# Interface mutations in a minibinder against an MqsR family toxin

The target was an MqsR family toxin from a type II toxin-antitoxin system of Gammaproteobacteria.

Target sequence: MGFKDVKSQVITCLENGSYDHEIREKIDVKNLFQCGQLNDDEVIELIRQTRGNEYEYSPHHQAPTIDVHVLKPFKNGKRWYIKFYFIEPDAMFISVHESGV

Starting 76-residue minibinder: SLTKAENKRFIELRKQARRILAAENPSNAPEVLQEMLKLLRAGDEEGLRKFFAKHAPPSAKPLMDELIALAKKANQ

The site on the target centred on strands carrying Asp20 and the hydrophobic Ile87 and Met92. Surrounding loops supplied Gly17, Glu22 and Ile23, the stretch from His60 to Ile66, and the acidic turn from Glu88 to Asp90. The binder faced this surface with two helices and their connecting loop.

All structures were computed, and each mutation's effect was inferred from a model's assessment of the interface rather than measured. Each step was compared with the baseline, the best design up to that point.

## The first helix

Step 1 put alanine in place of binder Arg14, which had formed a salt bridge with target Asp90. Predicted binding was far weaker, and arginine was retained. The model could not place the variant reliably, but the loss suggested that reaching this acidic turn mattered.

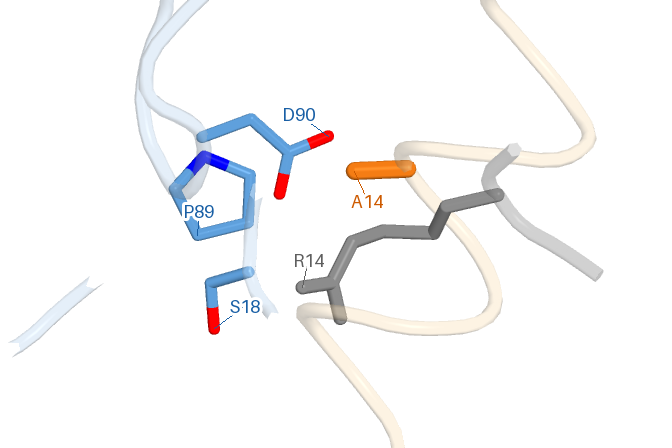
Alanine (orange) in place of binder Arg14 (gray), with target Ser18, Pro89 and Asp90 in blue. The close-ups each come from a single predicted structure, whose polar contacts are dashed; the text follows the consensus of the predictions, so the two can differ.

Step 2 placed alanine at binder Arg18, which had lain against target Asp20 and Met92, paired with the charge of Asp20 and hydrogen-bonded to the His21 backbone. Predicted affinity fell sharply, so the baseline stood. No dependable complex emerged; a methyl group was probably too small to supply either the packing or the polar contacts.

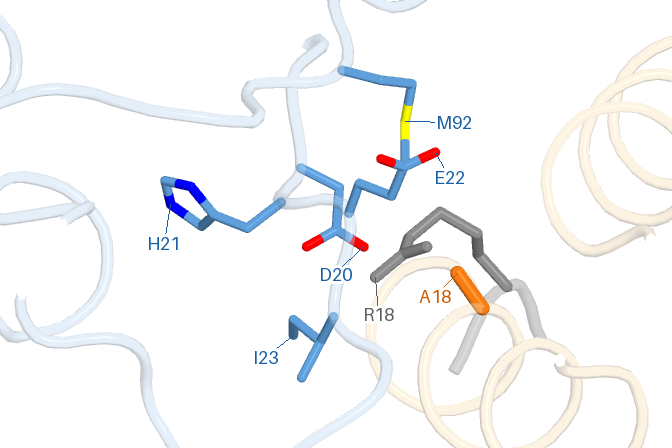
Alanine in place of binder Arg18, near target Asp20, His21 and Met92.

Step 3 introduced tryptophan in place of binder Ala22, which had only grazed target Ile23. The variant was expected to be a much stronger binder and became the baseline. The indole rested against target Glu22 and Ile23, probably covering surface that alanine could not reach. Elsewhere, binder Ile11 settled against target Gly17, and binder Leu37 against target Pro89.

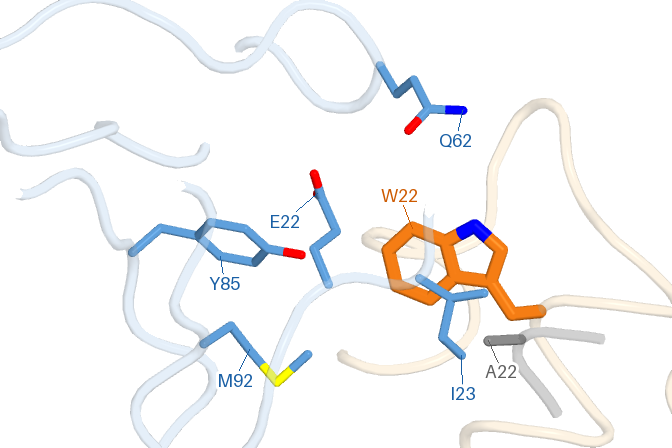
Tryptophan in place of binder Ala22, with target Glu22, Ile23, Tyr85 and Met92.

In step 4, alanine replaced binder Asn7, which had no consistent contact with the target. Predicted binding was essentially unchanged, and the mutation was not kept. Alanine likewise stayed clear of the target, as suited a position outside the interface.

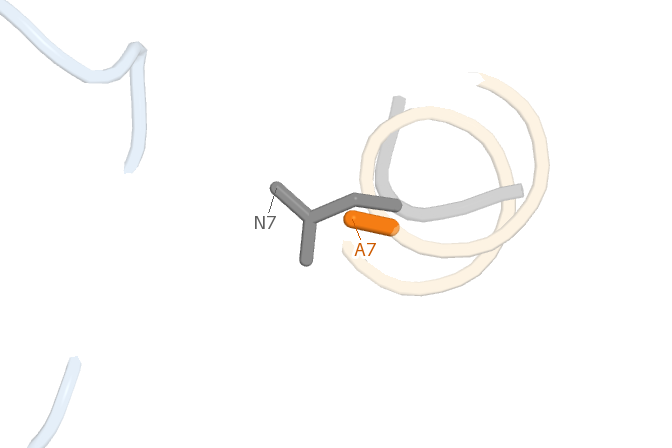
Alanine in place of binder Asn7, with no target residue near enough to be drawn.

## Contacts across both helices and the loop

Step 5 combined aspartate in place of binder Ser27 with asparagine in place of binder Arg41. The serine had brushed target Gln62, and the arginine had lightly touched target Glu88 and Pro89. Predicted affinity rose, and both mutations were carried forward. Binder Asp27 still only brushed Gln62, while Asn41 hydrogen-bonded to the target's Glu88 backbone; binder Leu37 lost its packing against Pro89. The new bond may have contributed, but the gain could not be assigned to either mutation alone.

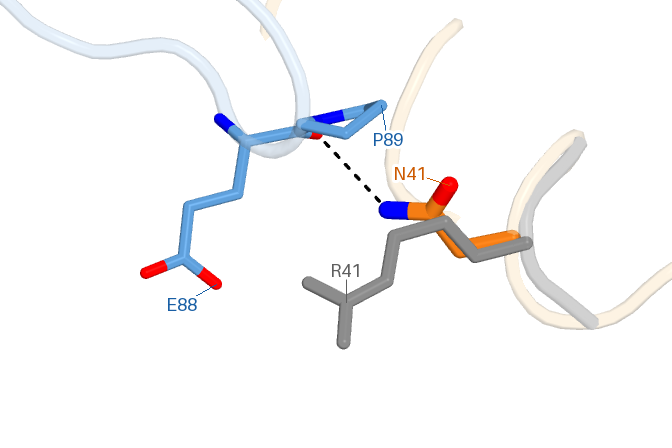
Asparagine in place of binder Arg41, beside target Glu88 and Pro89.

Step 6 tested histidine in place of binder Ile11, which had rested on target Gly17. By the model, this design was far less likely to bind, and it was set aside. Its position on the target was uncertain. Glycine leaves the backbone exposed to close packing, which a polar ring may have suited less well than an aliphatic side chain.

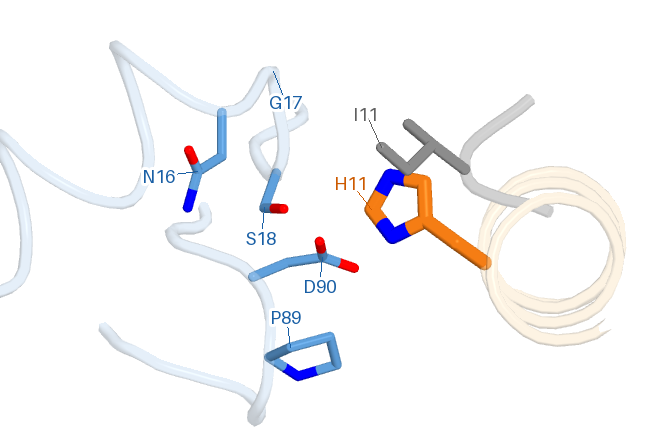
Histidine in place of binder Ile11, near target Asn16, Gly17 and Ser18.

In step 7, lysines replaced both binder Arg14, the salt-bridge partner of target Asp90, and binder Leu33, which had leaned on target Ile87. Predicted binding weakened greatly, and neither mutation was kept. The model found no convincing arrangement of the two proteins. Lysine preserves arginine's charge but lacks its branched hydrogen-bonding group, and at position 33 it would bring charge to a hydrophobic patch. Either change, or both, could have been responsible.

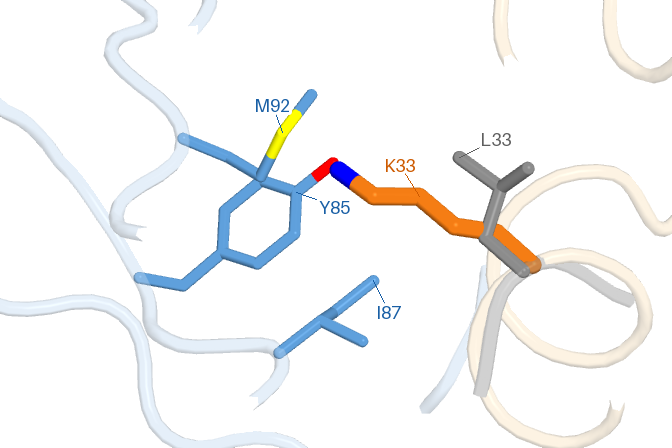
Lysine in place of binder Leu33, laid onto the earlier design's pose, with target Tyr85, Ile87 and Met92.

Step 8 paired asparagine in place of binder Trp22 with aspartate in place of binder Gln34. The tryptophan had covered target Glu22 and Ile23 and, in this baseline, hydrogen-bonded to the Ile23 backbone; the glutamine had lain against target Ile66 and Ile87. A much weaker binder was predicted, leaving the baseline as it was. The new contacts could not be read reliably. Loss of the large ring and added negative charge beside hydrophobic residues were both plausible causes, and this step did not separate them.

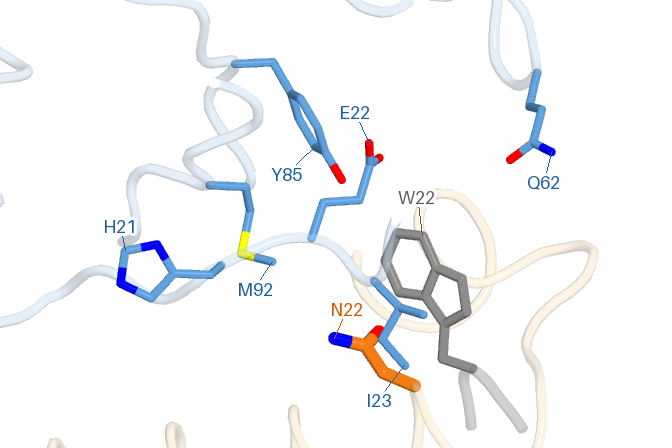
Asparagine in place of binder Trp22, near target His21, Glu22 and Ile23.

Step 9 put valine in place of binder Ile11, which had contacted target Gly17, and tyrosine in place of binder Asn41, which had bonded to the target's Glu88 backbone. Predicted affinity dropped steeply, and the pair was discarded. With no trustworthy complex, the cause remained open: valine may have been too short to pack well, or tyrosine too bulky beside the turn.

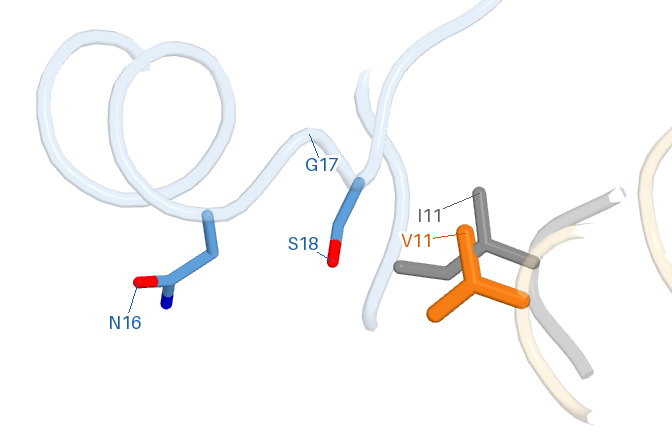
Valine in place of binder Ile11, with target Asn16, Gly17 and Ser18.

Step 10 tried phenylalanine in place of binder Trp22, which had packed against target Glu22 and Ile23 and bonded to the latter's backbone. The variant was far less likely to bind, by the model, so tryptophan stayed. Phenylalanine still met both residues and also reached target Met92, but made no hydrogen bond. An aromatic ring alone therefore seemed insufficient, and the indole's greater size, its NH donor or both probably mattered.

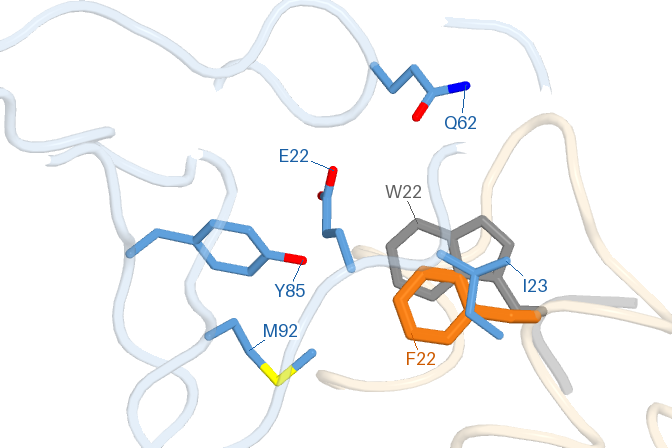
Phenylalanine in place of binder Trp22, with target Glu22, Ile23 and Met92.

## The second helix and the target's Ile87 region

In step 11, alanine replaced binder Leu37, which had sat against target Ile87. Predicted binding was stronger, and this variant became the baseline. Alanine only skimmed target Ile87 and Glu88. Binder Arg14 gained packing against target Pro89, while binder Glu31 and Gln34 lost theirs against target Ala63 and Ile87, respectively. The contacts did not readily explain the gain, although removing the branched leucine may have let the helices settle differently.

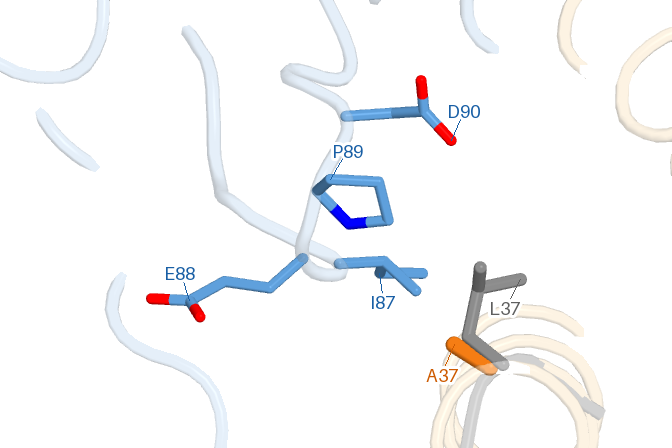
Alanine in place of binder Leu37, facing target Ile87, Glu88, Pro89 and Asp90.

Step 12 placed valine at binder Asn41, the hydrogen-bond partner of the target's Glu88 backbone. Predicted affinity held about level, and the baseline kept asparagine. Valine made only glancing contact with Glu88, suggesting that the hydrogen bond was dispensable in this design.

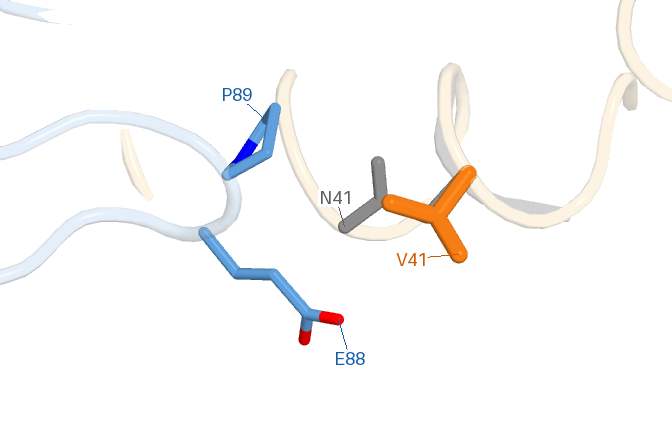
Valine in place of binder Asn41, beside target Glu88 and Pro89.

Step 13 combined isoleucine in place of binder Leu33, which had rested on target Ile87, with threonine in place of binder Asn41, which had bonded to the target's Glu88 backbone. The variant was expected to bind about as well as the baseline and was not adopted. Isoleucine preserved the packing against Ile87, whereas threonine scarcely reached Glu88. A similar hydrophobic side chain apparently served at position 33, at least in this pairing.

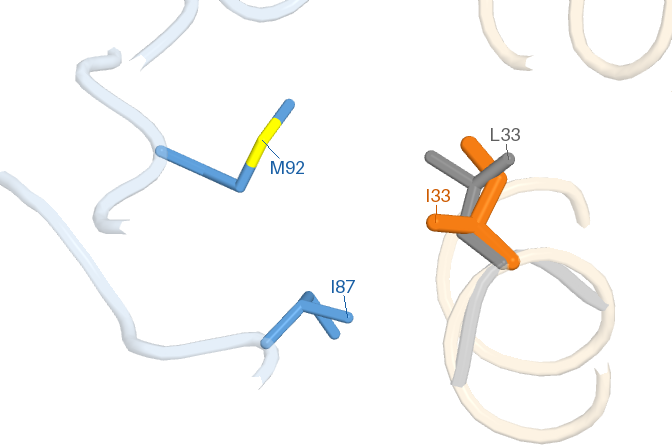
Isoleucine in place of binder Leu33, with target Ile87 and Met92.

## Contacts around target Gln62 and Asp90

Step 14 introduced tyrosine in place of binder Asp27, whose backbone in this baseline hydrogen-bonded to target Gln62. Predicted binding showed little change, so aspartate remained. Tyrosine touched Gln62 only lightly, implying that neither the bond nor the negative charge was essential at this loop position.

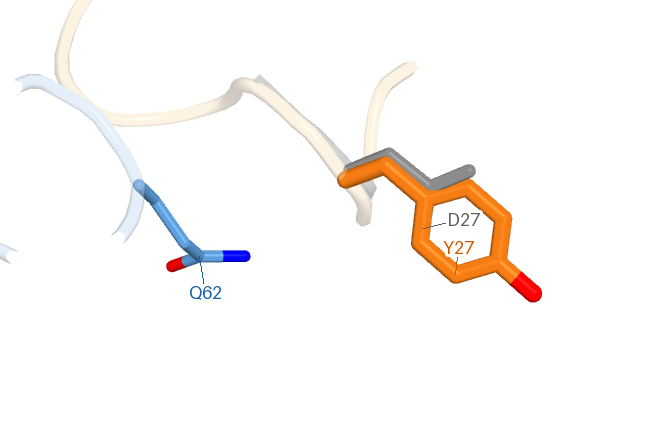
Tyrosine in place of binder Asp27, near target Gln62.

Step 15 put tyrosine in place of binder Arg18, which had packed against target Asp20 and Met92 and formed salt bridges with Asp20 and Asp90. By the model, binding was about as likely as before, and arginine was retained. Tyrosine lay against target Asp20, Ile87, Asp90 and Met92 and hydrogen-bonded to Asp90. Binder Lys15 gained hydrogen bonds to the backbone of target Gly17 and Tyr19, while binder Ile11 lost its packing on Gly17. Broader packing and new hydrogen bonds probably offset the missing salt bridges, which alanine had been unable to do.

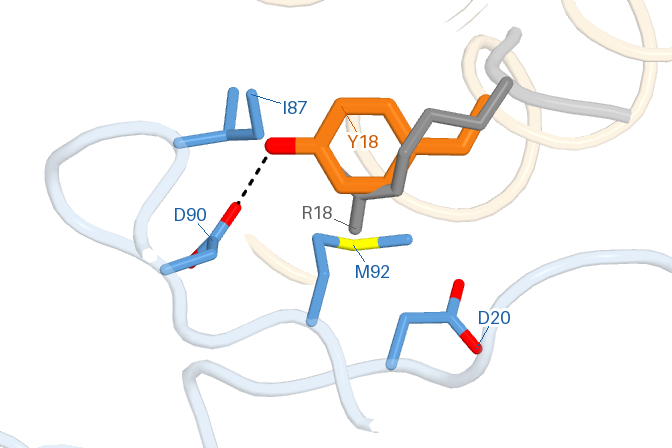
Tyrosine in place of binder Arg18, among target Asp20, Ile87, Asp90 and Met92.

In step 16, histidine replaced binder Ala37, which had been in slight contact with target Ile87 and Glu88. Predicted affinity was about the same, and alanine stayed. Histidine hydrogen-bonded to the backbone of both residues and packed against target Ile87 and Asp90. The position could thus accept a larger side chain, whose added contacts may have balanced the cost of accommodating a polar ring.

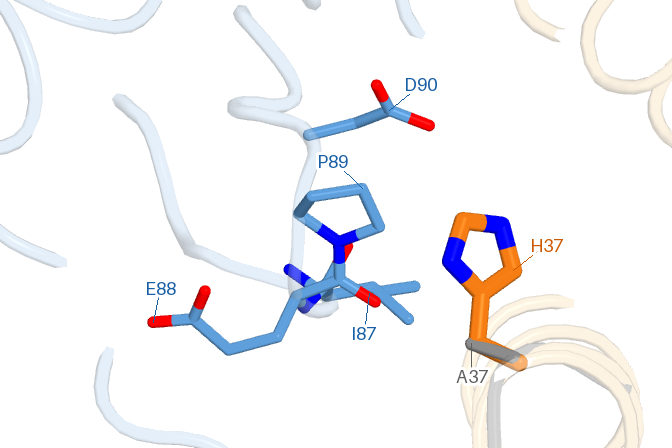
Histidine in place of binder Ala37, with target Ile87, Glu88 and Asp90.

## The whole interface

The best design overall was the baseline from step 11, with tryptophan in place of Ala22, aspartate in place of Ser27, alanine in place of Leu37 and asparagine in place of Arg41. Its interface was modelled with confidence, and its predicted binding was far stronger than that of the starting design.

Final sequence: SLTKAENKRFIELRKQARRILWAENPDNAPEVLQEMAKLLNAGDEEGLRKFFAKHAPPSAKPLMDELIALAKKANQ

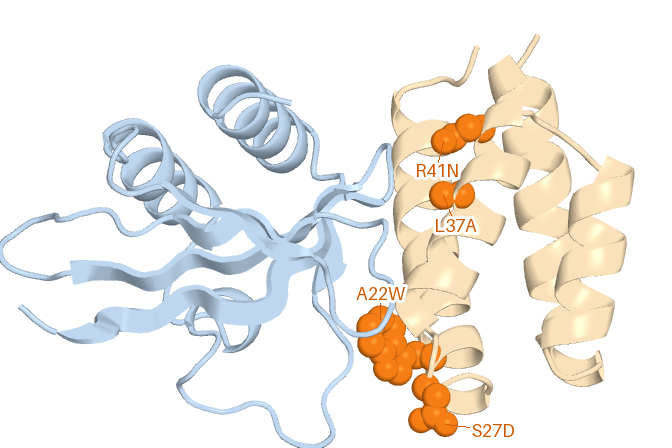
The final complex, with the target in pale blue, the binder in pale orange and side chains that differ from the start as orange spheres.

The predictions favored a binder anchored by its first helix: isoleucine at position 11 against target Gly17, arginine at 14 paired with target Asp90, and tryptophan at 22 over target Glu22 and Ile23. Binder position 18 called for a large side chain combining packing with polar bonding, and either arginine or tyrosine served.

On the second helix, the predictions favored leucine or isoleucine at 33 against target Ile87, and alanine or histidine over leucine at 37. Binder positions 7, 27 and 41 tolerated some variation, and extra hydrogen bonds did not by themselves raise predicted affinity.

The mutations to avoid, by the model, were alanine at 14 or 18, histidine at 11 and phenylalanine at 22. Lysines at 14 and 33, asparagine at 22 with aspartate at 34, and valine at 11 with tyrosine at 41 were also strongly disfavored, although these were assessed only as pairs.